Engineer: The target is a bacterial 4-fold beta flower domain-containing protein.

Target sequence: MEISLFNKSGKPVAYIAADGKTIYLWDGRPVAYVSEDKVYDWNGRQLGWFNNGTIFDIYGLRSGFIRSKSPIATEMEPLKPQKHLKPAKGERQSQVLKPVLCYGYSSKNLEDLLEAGGQR

Starting nanobody: DVQLVESGGGLVQAGGSLRVSCAASGRTDSRPVMGWFRQAPGKEREFVAAIVWNLGITYYADSVKGRFTISRDSAKNTVYLQMNSLKPEDTAVYYCAAQESVYDTDRMYLRDVDYWGQGTQVTVSS

Backbone model:
């Protein structure tokens, strides 16, 4: 039902909920959301960009993929735990200048990018 | 409650271009996927194109890939279908469609559509 997100090793580490915007880690924690072409954490910090099924880090390098855009074979999705409650959205920070989006890989795996944006 | 209103249909010569629009009204936060189907006389309604609103992911039927482009304008709550290199086989009533949930698929299915527009006629002459 929901759209799986795979890291650059082809592992399903996150997913986009049925609302078409909320990103959960596979363990059910809500860590980010998509607004237009931007990925934000719940504190309003921009984590990166979302373009045509690919998540890019803030520098325009690829960090994560939907299945059809994965550059390598994707692993089978495990069962999803129950979702945690979404927090209130914080105020968004000023938008950053959009880079040229590139085929190069981010130095961060998708799960690390998404989790580094989440606050404790 | 969502209402969908298509516009922009008409008569065009083969090889020509046409842009159809679908304006959405009502609760726009409950329709994360919008798209187009078409129905030629005597045929079943078939999928043409879809866009996942917040993600910008697009899907196309094989018969229209490379010729048609779906896009959106968030400020106007409007979806567009730019149809280039039109063929007589593209003649149909084009229906705007919206669904309330995103599914992990490569298209919209008739059974999953929650809202339909009234349709707009596109006619491609030889």
């Amino acid at each position: 039902m929901e759209i799986s997100l795979f890291n650059k090793s082809g592992k399903p580490v996150a997913y986009i909920a049925a609302d078409g915007k909320t990103i959960y880690l596979w363990d059910g924690r809500p860590v980010a959301y998509v607004s237009e072409d931007k990925v934000y954490d719940w504190n309003g910090r921009q984590l990166g960009w979302f373009n045509n099924g690919t998540i890019f880090d803030i520098y325009g390098l690829r960090s994560g993929f939907i299945r059809s855009k994965s550059p390598i074979a994707t692993e089978m999705e495990p069962l999803k735990p129950q979702k945690h409650l979404k927090p209130a959205k914080g105020e968004r920070q000023s938008q950053v200048l959009k880079p040229v989006l590139c085929y190069g890989y981010s130095s961060k795996n998708l799960e690390d990018l998404l989790e580094a944006g989440g606050q404790r | 409650d969502v209402q969908l209103v298509e516009s922009g249909g008409g008569l065009v010569q083969a090889g020509g271009s046409l842009r159809v629009s679908c304006a959405a009204s009502g609760r726009t936060d409950s329709r994360p996927v919008m798209g187009w189907f078409r129905q030629a006389p005597g045929k079943e309604r078939e999928f043409v194109a879809a866009i996942v609103w917040n993600l910008g992911i697009t899907y196309y039927a094989d018969s229209v890939k490379g010729r048609f482009t779906i896009s959106r304008d968030s400020a106007k709550n409007t979806v567009y279908l730019q149809m280039n290199s039109l063929k007589p086989e593209d003649t149909a009533v084009y229906y705007c469609a919206a669904q309330e949930s995103v599914y992990d698929t490569d298209r919209m299915y008739l059974r999953d559509v929650d809202y339909w527009g009234q349709g707009t006629q596109v006619t491609v002459s030889s």

Analyst: Every structure and binding outcome here is computed, and none is measured.

Engineer: Numbering sequentially along each chain, the first mutant changes the binder's E to S at position 100, in CDR3. The glutamate has no steady target contact. What happens?

Analyst: It is a better predicted binder, and we keep it. S100 only grazes target A18, so the gain may come from shedding bulk or charge.

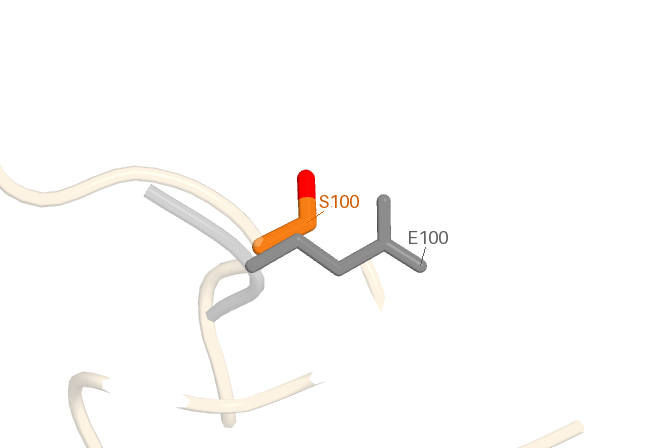
E to S at position 100, with no target residue near enough to draw; close-ups show old side chains gray, new ones orange and target residues blue. Only one of the repeated predictions is pictured each time, with dashes for its possible hydrogen bonds; only those that persist from model to model count as bonds in the text.

Engineer: Next is N to Y at position 54, in CDR2, where the asparagine rests against target K21.

Analyst: Predicted affinity is higher, so this mutation stays too. Y54 touches both G20 and K21. Its flat ring probably covers more of that loop, where glycine leaves the backbone accessible.

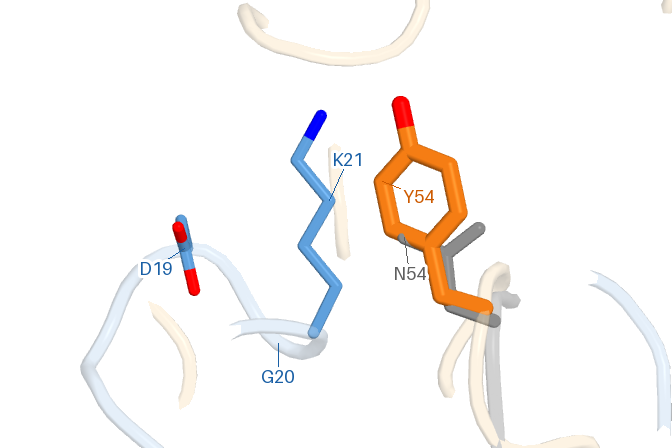
N to Y at position 54, with target D19, G20 and K21.

Engineer: What about V to L at position 102? This CDR3 valine contacts target I3, A18 and G20, and shares a backbone hydrogen bond with A18.

Analyst: Predicted affinity is much lower, and the binder cannot be placed with confidence. Leucine is also hydrophobic, but may be too large for the space.

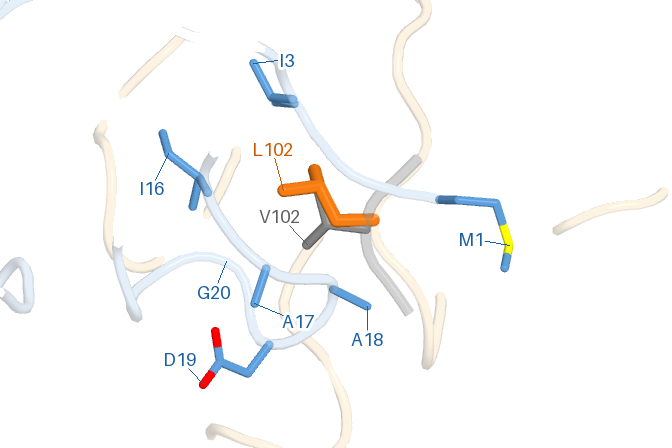
V to L at position 102, with target residues including I3, A18 and G20.

Engineer: And G to D at position 56, a CDR2 residue without a steady target contact?

Analyst: That makes a far poorer predicted binder. D56 just brushes target N52, which hardly explains it. The loop may need glycine's backbone freedom.

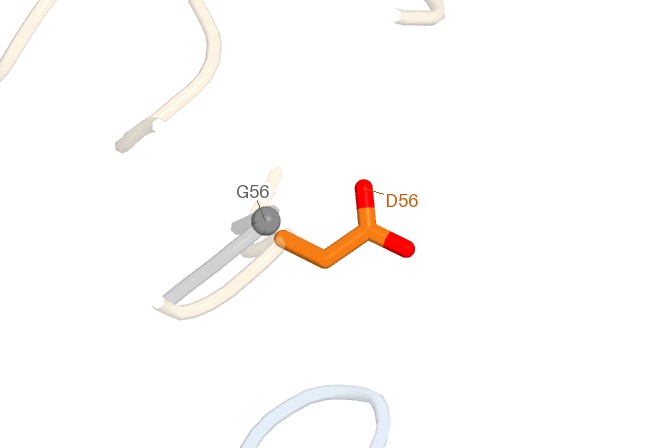
G to D at position 56, with no target residue near enough to draw.

Engineer: Next door comes L to A at position 55. The leucine nestles among target I16, G20, V34 and F50.

Analyst: Predicted affinity falls sharply, and no reliable binding arrangement emerges. Alanine is probably too short to fill this hydrophobic patch.

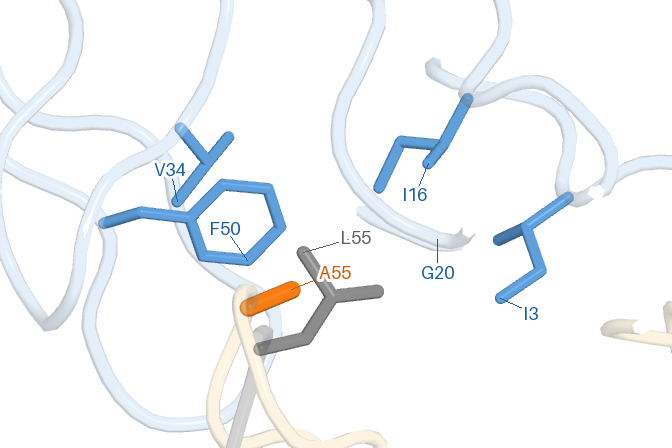
L to A at position 55, with target I3, I16, G20, V34 and F50.

Engineer: How does V to I at position 102 fare, given valine's contacts with target I3, A18 and G20?

Analyst: The mutant is a much poorer predicted binder. I102 keeps I3 but loses A18 and G20, including the backbone bond. Binder I57 gains target I66, but binder D29, P32 and Y54 lose their contacts with target K21, D19 and G20, respectively. One extra carbon seems enough to unseat the binder from that loop.

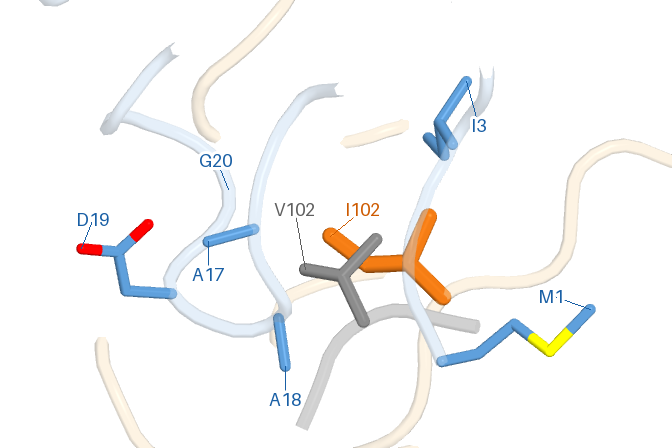
V to I at position 102, with target residues including I3, A18 and G20.

Engineer: Now D to E at position 104, in CDR3. The aspartate touches target M1 and I3, bonds backbone to backbone with M1, and lies near the like-charged E77.

Analyst: Predicted affinity is much higher, making this the best design so far. E104 retains I3 and the M1 bond, hydrogen-bonds to the backbone of target S4, and forms a salt bridge with target R67. The longer reach likely outweighs both the continued proximity of E77 and binder P32's lost contact with target D19.

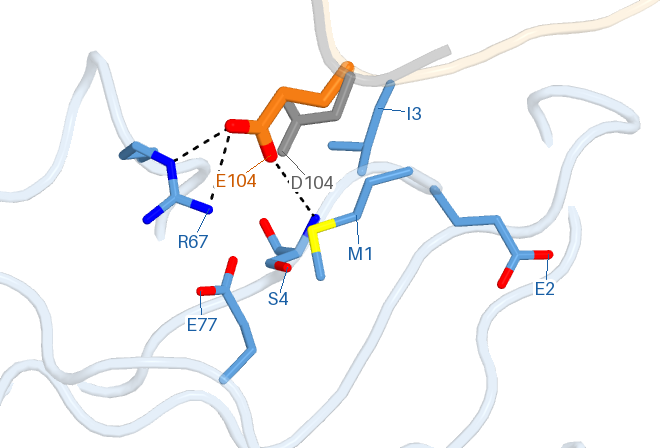
D to E at position 104, with target residues including M1, S4, R67 and E77.

Engineer: Take L to E at position 55, replacing the side chain against target I16, G20, V34 and F50.

Analyst: It is a far poorer predicted binder, and its placement is uncertain. Burying a charge among nonpolar groups is costly. Together with the alanine result, this suggests the site needs hydrophobic bulk.

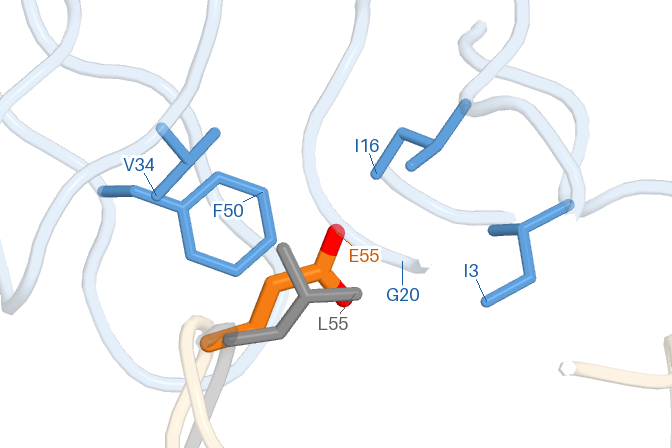
L to E at position 55, laid onto the earlier design's pose, with target I3, I16, G20, V34 and F50.

Engineer: One mutant combines V to L at position 52 and I to L at position 57, both in CDR2, with R to K at position 111 in CDR3. Of the old residues, only I57 has a steady contact, with target F50.

Analyst: Predicted affinity rises, and all three carry forward. L57 meets target F50, N52 and I66, L52 lightly touches I3, and K111 makes no steady contact. Binder P32 also regains target D19. Fuller hydrophobic packing may help, but no single mutation can be credited.

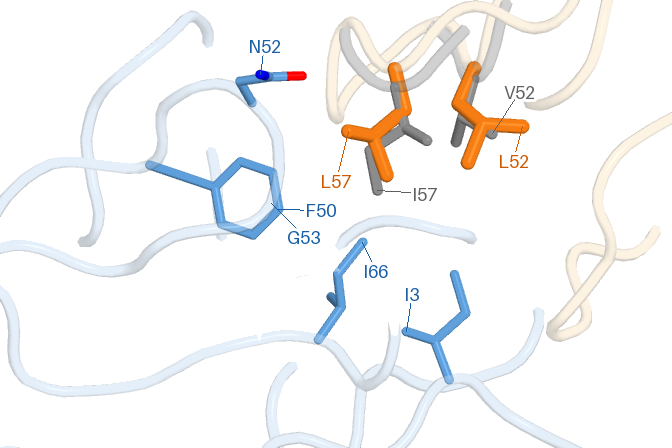
I to L at position 57 and V to L at position 52, with target I3, F50, N52, G53 and I66.

Engineer: What of D to S at position 29? This CDR1 aspartate forms a salt bridge with target K21.

Analyst: Predicted affinity is essentially unchanged, so we keep D29. Serine makes no steady contact, which suggests the bridge adds little, perhaps because water competes for both charges.

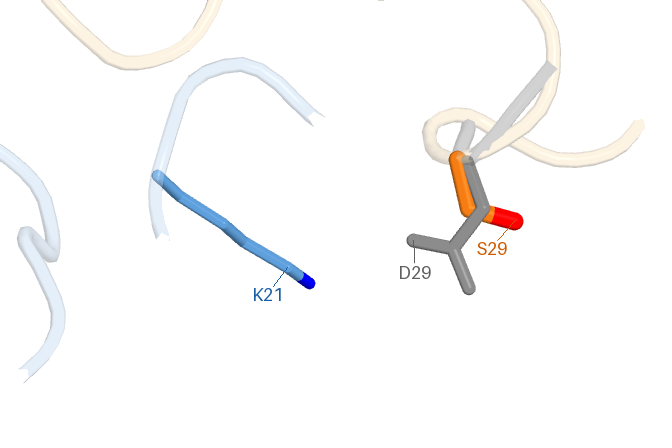
D to S at position 29, with target K21.

Engineer: Then Y to L at position 103, in CDR3. The tyrosine only skims target M1 and I3.

Analyst: This is a much poorer predicted binder. L103 makes a backbone hydrogen bond with M1, but binder P32 loses target D19, Y54 loses G20, and V102 loses I3. The ring may support the loop arrangement more than its light contacts imply.

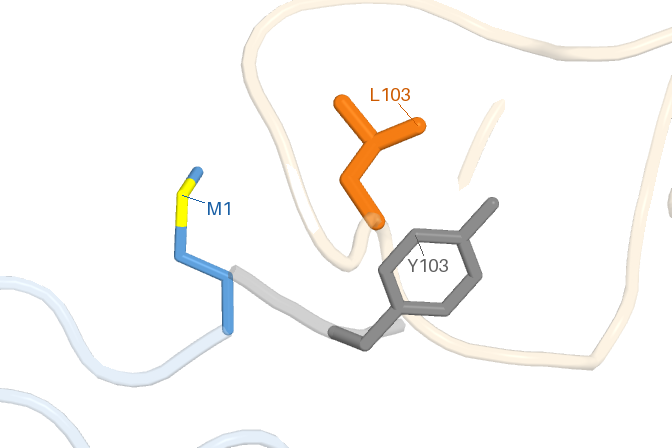
Y to L at position 103, with the old binder laid onto the new pose and target M1 drawn.

Engineer: Suppose we change Y to N at position 54, where the ring lies against target G20 and K21.

Analyst: Predicted affinity is lower, so tyrosine stays. N54 touches only K21, while binder P32 loses target D19 and L55 loses G20. This matches the earlier comparison, and suggests the ring helps seat its neighbours too.

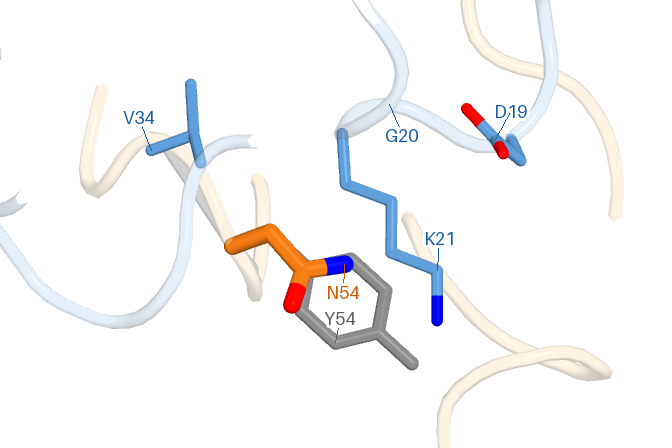
Y to N at position 54, with target D19, G20, K21 and V34.

Engineer: And E to K at position 104? The glutamate pairs with target R67, touches I3 and bonds to M1's backbone, with E77 nearby.

Analyst: Predicted affinity drops steeply. K104 retains only a faint contact with M1. Binder V102 shifts from target I3 to an M1 backbone bond, binder T105 picks up I3, and the D29 bridge and L57's contact with I66 disappear. Pairing with R67 apparently matters more than removing the like charge near E77.

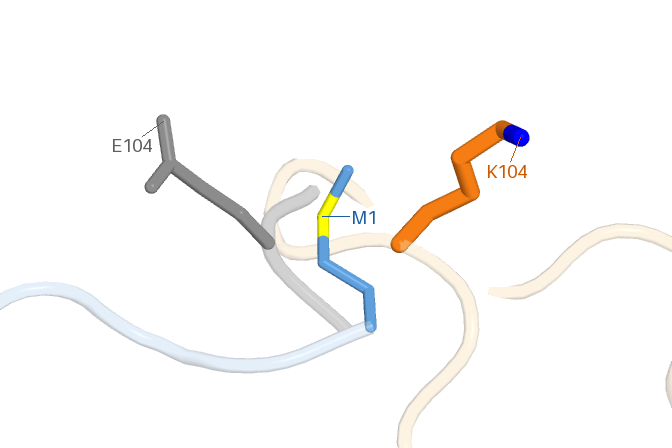
E to K at position 104, with the old binder laid onto the new pose and target M1 drawn.

Engineer: How about S to T at position 100, where serine grazes target A18?

Analyst: Predicted affinity is about the same, and S100 stays. Threonine touches A18 just as lightly, though binder D29 loses its bridge to target K21. Either small, neutral residue seems to fit.

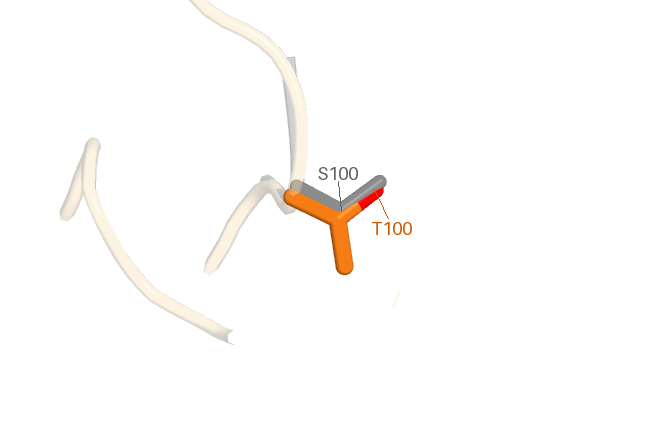
S to T at position 100, with no target residue near enough to draw.

Engineer: Consider V to M at position 102. The valine still contacts target I3, A18 and G20, with its backbone bond to A18.

Analyst: The result is a far poorer predicted binder. M102 keeps all those contacts and adds a backbone bond to target M1. However, binder E104 loses its own M1 bond, L57 loses I66, and D29 loses K21. Every replacement tried here is larger than valine, so crowding is a plausible common cause.

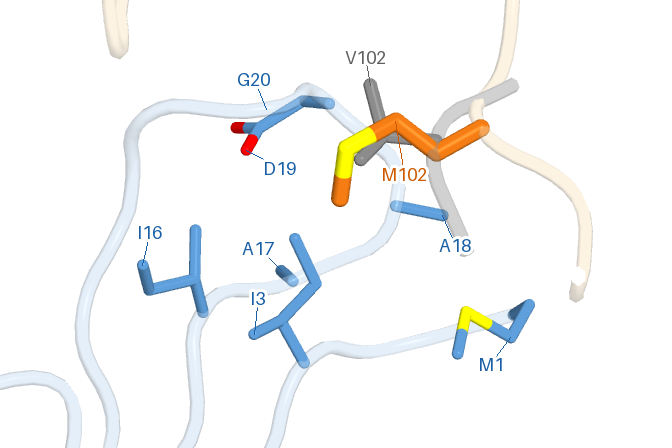
V to M at position 102, with target residues including M1, I3, A18 and G20.

Engineer: Which design is best overall?

Analyst: The one carrying L52, Y54, L57, S100, E104 and K111. It is a far better predicted binder than the start, with a confidently modelled interface.

Final sequence: DVQLVESGGGLVQAGGSLRVSCAASGRTDSRPVMGWFRQAPGKEREFVAAILWYLGLTYYADSVKGRFTISRDSAKNTVYLQMNSLKPEDTAVYYCAAQSSVYETDRMYLKDVDYWGQGTQVTVSS

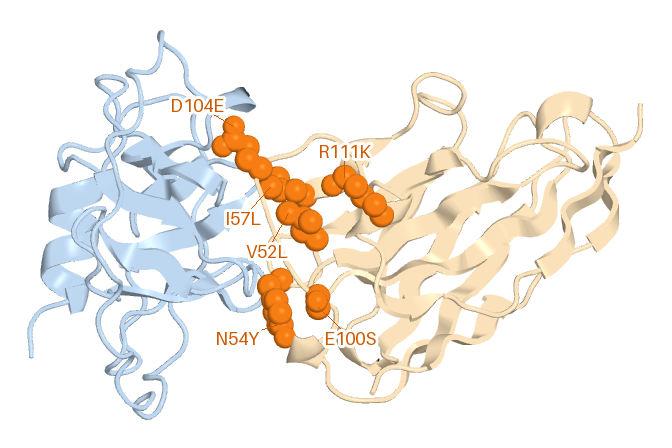
The final complex, with the target pale blue, the binder pale orange and side chains that differ from the start as orange spheres.

Engineer: What does this target want from a binder?

Analyst: In CDR2, the predictions favor hydrophobic bulk at position 55 against target I16, V34 and F50, and an aromatic ring at 54 over G20 and K21. Leucine at 57 suits F50 and I66, though its contribution is not isolated. In CDR3, they favor compact valine at 102 beside target I3 and A18, glutamate at 104 to reach R67, and a small neutral residue at 100.

They also favor keeping binder G56 and Y103 despite their sparse contacts, whereas D29's salt bridge looks dispensable. The changes they weigh against most are enlarging 102, putting a small or acidic residue at 55, and placing a positive charge at 104.